# Side-chain choices in a minibinder against YjbR

The target was the YjbR protein from Bacillales: MGHQQITSKEGLALVEKVRKLAMRLPEVAEQVDAFGHISFRVNDKPFVMMGEGREDGPTLSIKTLPTTQEYLLAQEHFYKTPYIGQHAWVSIVGENVTDWKAIESYLIEGYLRSAPKRLAKLVQAT

The starting design was a 63-residue minibinder: QSEVAVSIALYLQIEELVSEQESRGATDEELRAFVEEITKDRELAKALGERILRTALEKRARQ

Computed backbone of the complex, before any changes:
Amino acid sequence: MGHQQITSKEGLALVEKVRKLAMRLPEVAEQVDAFGHISFRVNDKPFVMMGEGREDGPTLSIKTLPTTQEYLLAQEHFYKTPYIGQHAWVSIVGENVTDWKAIESYLIEGYLRSAPKRLAKLVQAT
Amino acid sequence: QSEVAVSIALYLQIEELVSEQESRGATDEELRAFVEEITKDRELAKALGERILRTALEKRARQ
């Protein structure tokens, strides 16, 4: 069993919601590593990463634009992802995720930052 | 800062550094040495690095 594997009912439901949104985007792949982190990737580049700790609960981390990160860090529940926060990653504990339309927009933004030009143009045309 | 967020961050950081070495033409031996060097100071990083290295080497073998 992975150290950060998502096993709670709440965590599994969070993953399912994120998966549905992420998998709408072209050529997204889901990966689970030996530590139990779930990532969603395009061109093998992650734009979403998730895990669960005993004390932390399920956690959602998203790659955003620097300006979006700045906006989100002003909110109550978003925080800078340690170490890679300089690359515009933010994190939120799943119990504090309430606005799924906003989450979808952040997922698309992270995807566009990670996708090759061909796929980014395709997504932006639709 | 949560333990989960730290684990996620270290995984992503190590993976990005390895990807950069691959783009510069690192051999399998060079990748292994690189991962060992950048993860030597923290047990969690060593564990994450070993997994990342294994995944990278497996992908290279399939190509």

The site combined a strand surface with its surrounding loops. Binder helix 1 laid I8 and L12 on a largely hydrophobic patch including target M49, M50, I84 and W89, while binder A9 and L10 met the target loop around Y83. Binder E15 formed a salt bridge with target R41, and helix 3 rested against target A34 and F35.

All structures here, and every gain, loss or neutral effect, were computed rather than measured. Each mutant was made from, and compared with, the incumbent, meaning the best binder design up to that point.

## 1. E3Y

E3Y, in helix 1, was predicted to impair binding. The glutamate had made a backbone hydrogen bond to target D56, despite their like charges. Tyrosine removed that repulsion but lost the bond and lay against target Q4 instead. Packing of binder A9 with target P82, and binder Y11 with target M49, also disappeared.

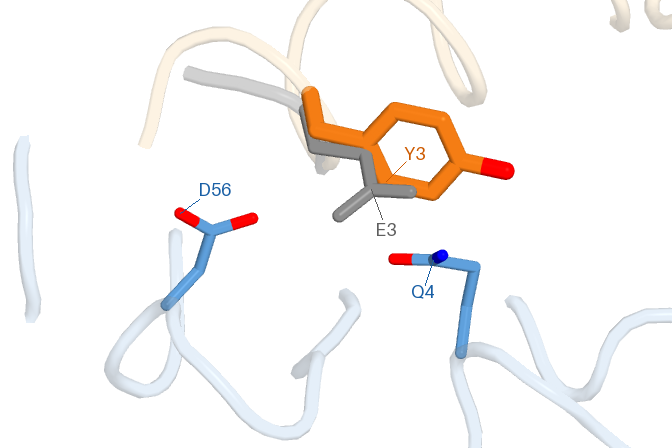
E3Y with target Q4 and D56; close-ups show the old side chain gray, the new one orange and target residues blue. Throughout, dashed lines are the polar contacts of just the one model drawn; the text goes by what most predictions agree on, which may be fewer bonds.

## 2. Y11R

Y11R was computed to be unfavorable. Arginine kept this helix 1 position's packing against target D33, H37 and M49 and added a salt bridge to D33. However, it approached the positive target R41, and binder S7 lost its hydrogen bond to target H37. These costs may have outweighed the new ion pair.

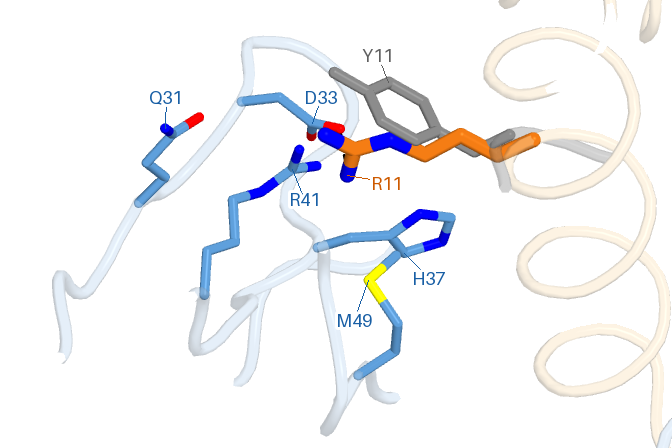
Y11R with target Q31, D33, H37, R41 and M49.

## 3. R51E

The helix 3 charge reversal R51E was predicted to be advantageous and was carried forward. Arginine had touched only target A34, whereas glutamate reached F35 too. Elsewhere, binder Q13 gained packing with target Y83 and a hydrogen bond to its backbone, although binder V6 and I8 lost some contact. Glutamate formed no salt bridge, so the benefit may have come from altered seating.

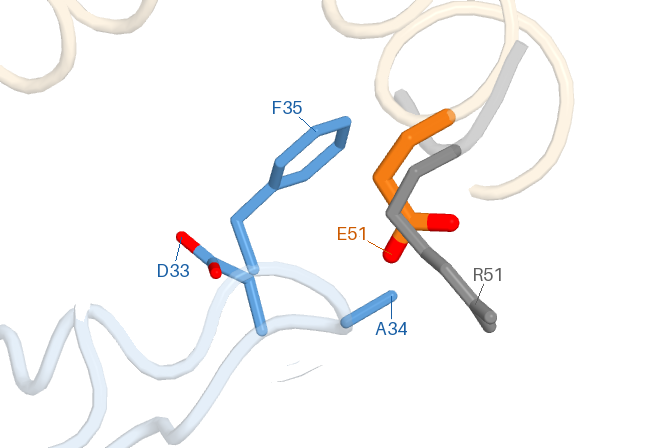
R51E with target D33, A34 and F35.

## 4. L10K

L10K was far inferior by the score. Leucine had pressed against target Y83 from helix 1, but lysine hardly reached it, and binder Q13 and R42 lost their hydrogen bonds to that tyrosine. A compact hydrophobic side chain here probably supported the neighboring polar contacts.

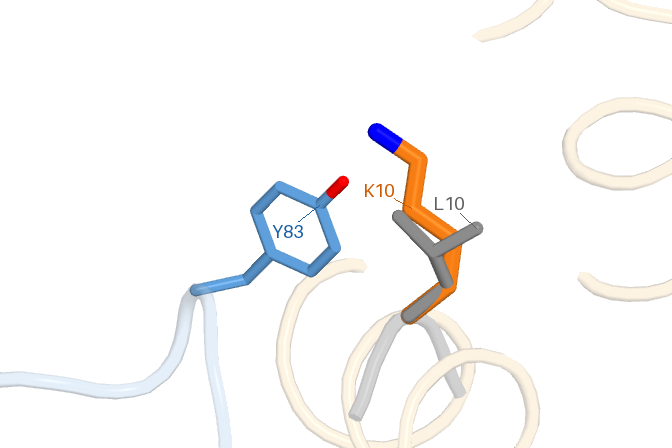
L10K with target Y83.

## 5. I8P

I8P was predicted to be severely damaging. Isoleucine had nestled against target M49 and M50, and the mutant could not be placed reliably on the target. Proline lacks the backbone NH needed for helical hydrogen bonding, so it may have distorted helix 1.

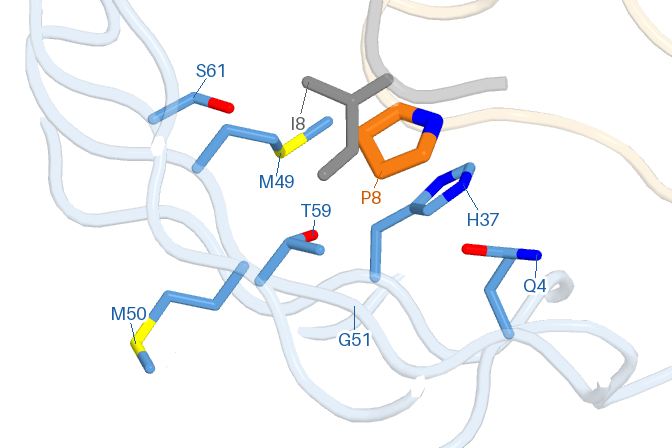
I8P with target Q4, H37, M49, M50, G51, T59 and S61.

## 6. R42M

The loop mutation R42M was predicted to be tolerated, leaving the incumbent in place. Arginine's hydrogen bond to target Y83 vanished, as did that from binder Q13, and methionine found no consistent partner. Those bonds apparently contributed little, suggesting that L10K had suffered for another reason, such as lost packing.

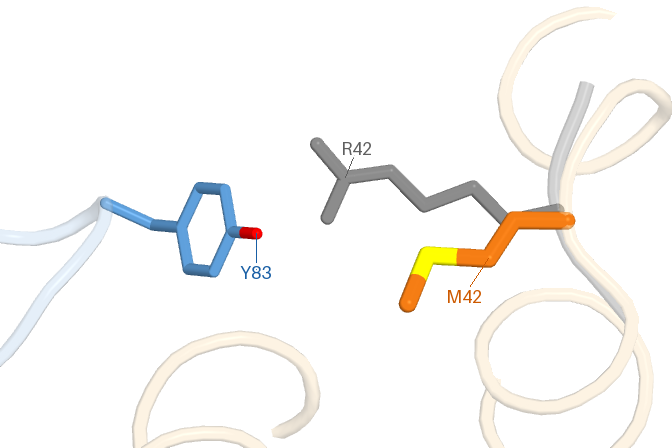
R42M with target Y83.

## 7. A47L

A47L was computed to be neutral and was not kept. Both alanine and leucine rested on target F35 from helix 3. The larger side chain found no new partner, so a methyl group seemed sufficient against this ring.

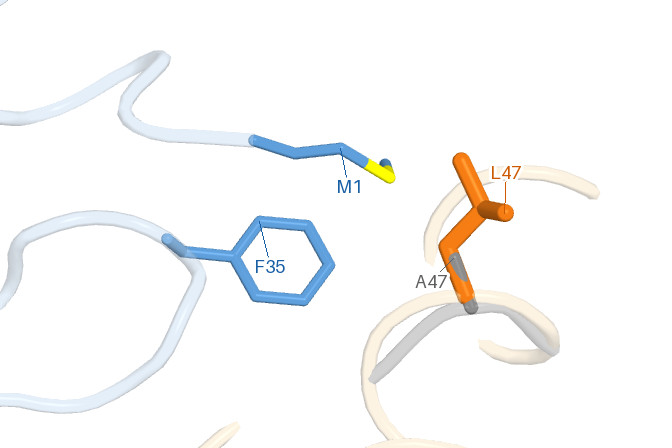
A47L with target M1 and F35.

## 8. I8F

I8F was predicted to impair binding greatly. Where isoleucine had fitted against target M49 and M50, phenylalanine yielded no trustworthy model of the complex. Its rigid ring may have been too bulky. Together with I8P, this suggested that position 8 needed a particular shape as well as hydrophobicity.

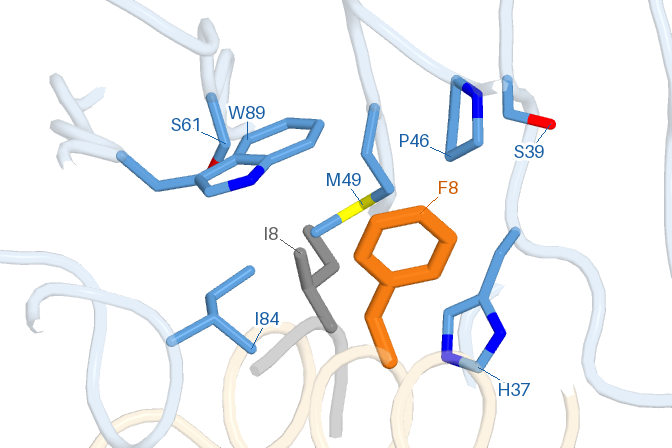
I8F with target H37, S39, P46, M49, S61, I84 and W89.

## 9. Q13E

By the score, Q13E was about level with the incumbent, which stayed. Glutamate preserved this helix 1 position's packing against target Y83 but, lacking glutamine's amide donor, lost the hydrogen bond to its backbone. Again, that bond appeared dispensable.

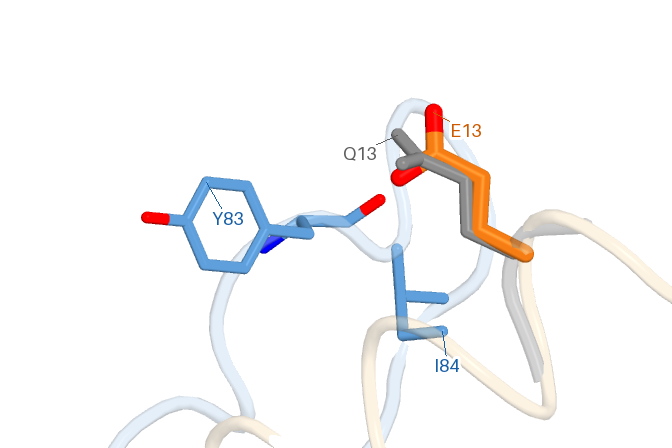
Q13E with target Y83 and I84.

## 10. Q13F

Q13F was predicted to improve binding and joined R51E in the incumbent. Phenylalanine gave up the hydrogen bond to target Y83 and packed against both Y83 and I84, plausibly a better match for their aromatic and aliphatic surfaces. Binder Y11 also gained a hydrogen bond to target Q31, and binder I8 reached target T59.

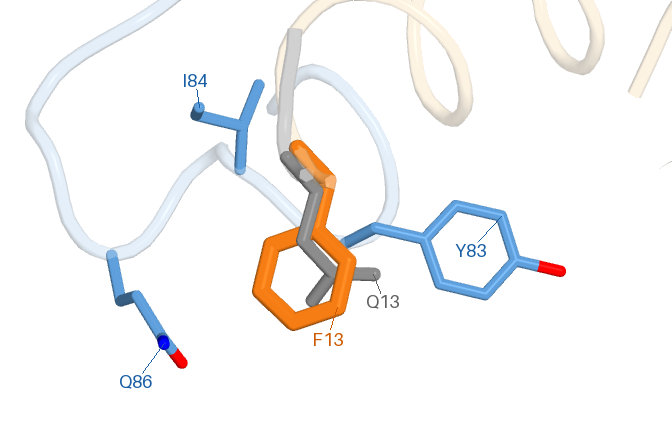
Q13F with target Y83, I84 and Q86.

## 11. L10R

L10R was computed to be strongly unfavorable. Arginine still contacted target Y83, as leucine had, but the newly gained contacts of binder I8 and Y11 were lost. Merely touching Y83 thus seemed insufficient. Both lysine and arginine may have brought charge into a spot better suited to a nonpolar group.

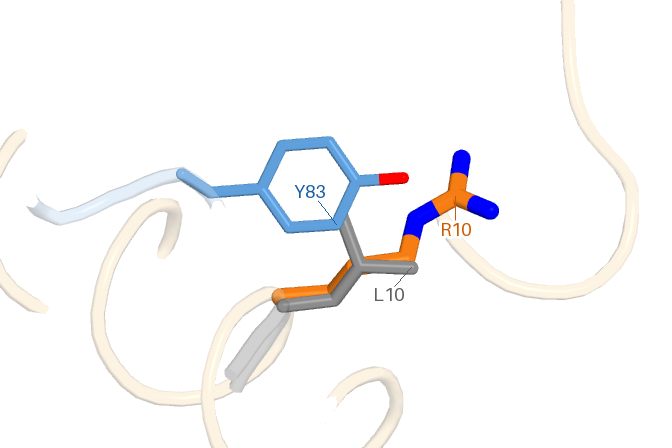
L10R with target Y83.

## 12. S2Y

S2Y, in the N-terminal loop, was inferior by the score. Serine had sat against target D56, whereas tyrosine met target Y79. Binder Q1, I8 and E16 lost contact with target P82, T59 and I84, respectively, so accommodating the ring may have shifted helix 1.

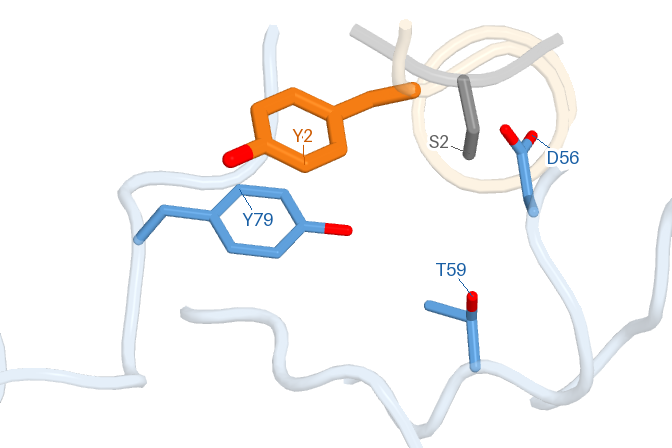
S2Y with target D56, T59 and Y79.

## 13. A9G

A9G was computed to be favorable and entered the incumbent. Alanine had packed against target P82 and Y83, while glycine only grazed the stretch from T81 to I84. Binder A5 and V6, however, gained contact with target P82. Glycine usually destabilizes a helix, but removing the methyl group may have let helix 1 settle against this loop.

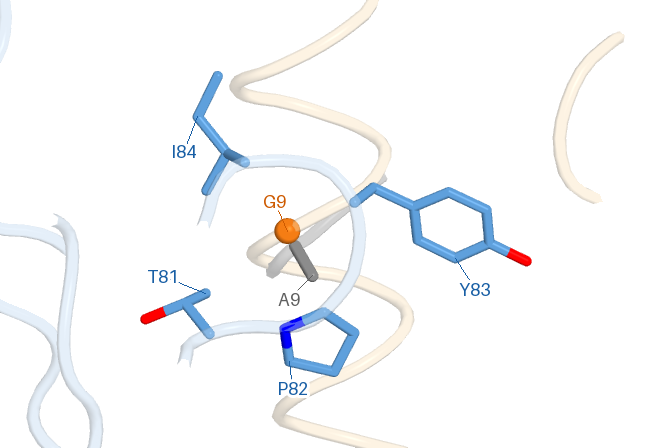
A9G with target T81, P82, Y83 and I84.

## 14. F13N

F13N was predicted to be highly damaging. The ring that had covered target Y83 and I84 was gone, and no dependable binding arrangement emerged. Because glutamine and glutamate had both been accommodated earlier, polarity alone was an unlikely cause. Asparagine may have been too short, or the ring may have mattered more alongside binder G9.

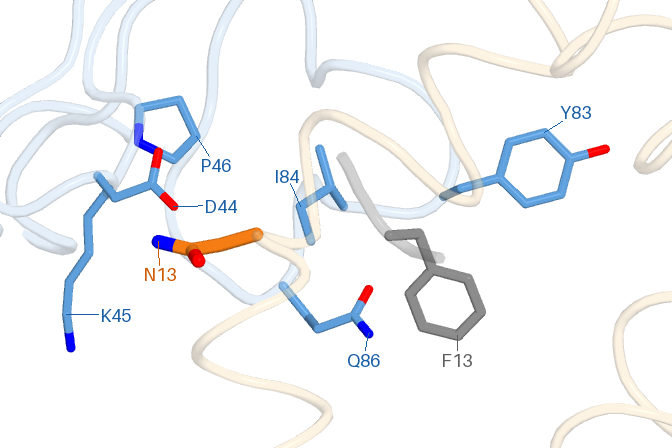
F13N overlaid on the earlier design's pose, with target D44, K45, P46, Y83, I84 and Q86.

## 15. R42D

R42D made no appreciable difference to the score and was not retained. Aspartate lost arginine's hydrogen bond to target Y83 and made no persistent contact of its own. As with methionine, the interface seemed to depend little on this binder loop position.

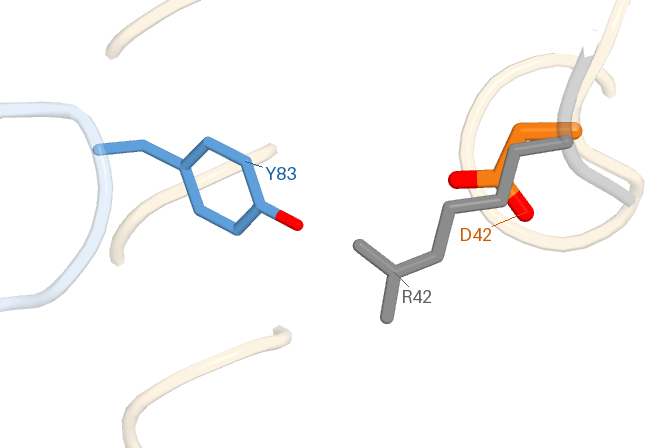
R42D with target Y83.

## 16. A47R

A47R was predicted to be tolerated, and the incumbent stood. Arginine maintained alanine's contact with target F35 and added a hydrogen bond to the backbone of target M1. A bond to a chain terminus, often mobile and well solvated, may have offered little net gain.

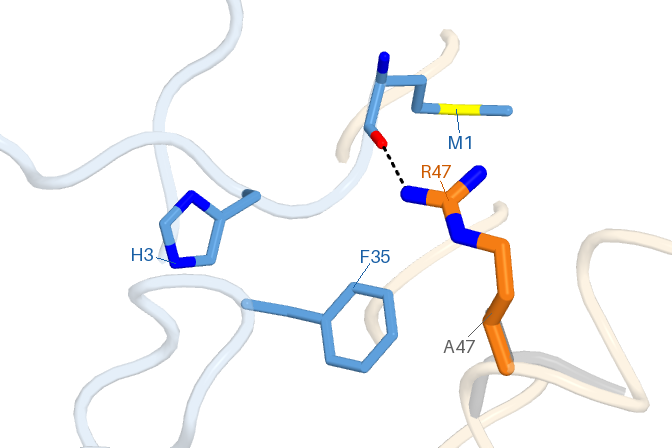
A47R with target M1, H3 and F35.

## The final design and what YjbR wanted

The best design combined R51E, Q13F and A9G. It was far superior to the start by the score, and its interface was modelled with confidence.

Its sequence was: QSEVAVSIGLYLFIEELVSEQESRGATDEELRAFVEEITKDRELAKALGEEILRTALEKRARQ

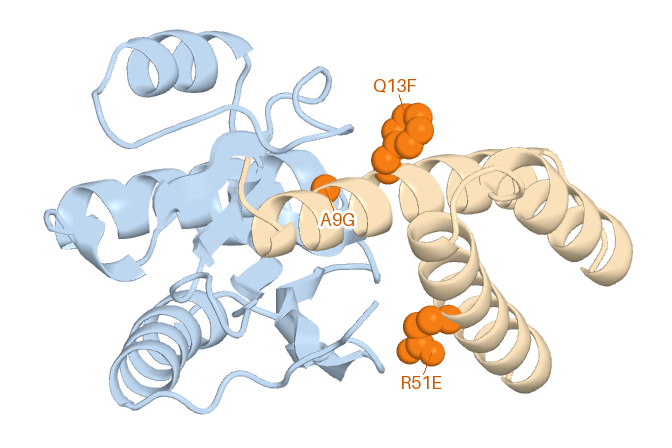
The whole final complex, with the target pale blue, the binder pale orange and the mutations A9G, Q13F and R51E as orange spheres.

The predictions favored a hydrophobic face on binder helix 1: isoleucine at 8 against target M49 and M50, leucine at 10 against target Y83, and phenylalanine at 13 across target Y83 and I84. Glycine was preferred to alanine at 9, and tyrosine to arginine at 11. On helix 3, glutamate was preferred to arginine at 51, beside target A34 and F35. Binder V4, L12, E15 and L48 also contacted the target, and binder K59 formed a salt bridge with target D44, but their importance went untested.

Binder positions 42 and 47 accepted the substitutions tried without benefit. The predictions argued against proline or phenylalanine at 8, positive charge at 10 or 11, asparagine at 13, and tyrosine at 2 or 3. Overall, they favored well-fitted nonpolar packing more consistently than an additional hydrogen bond or salt bridge.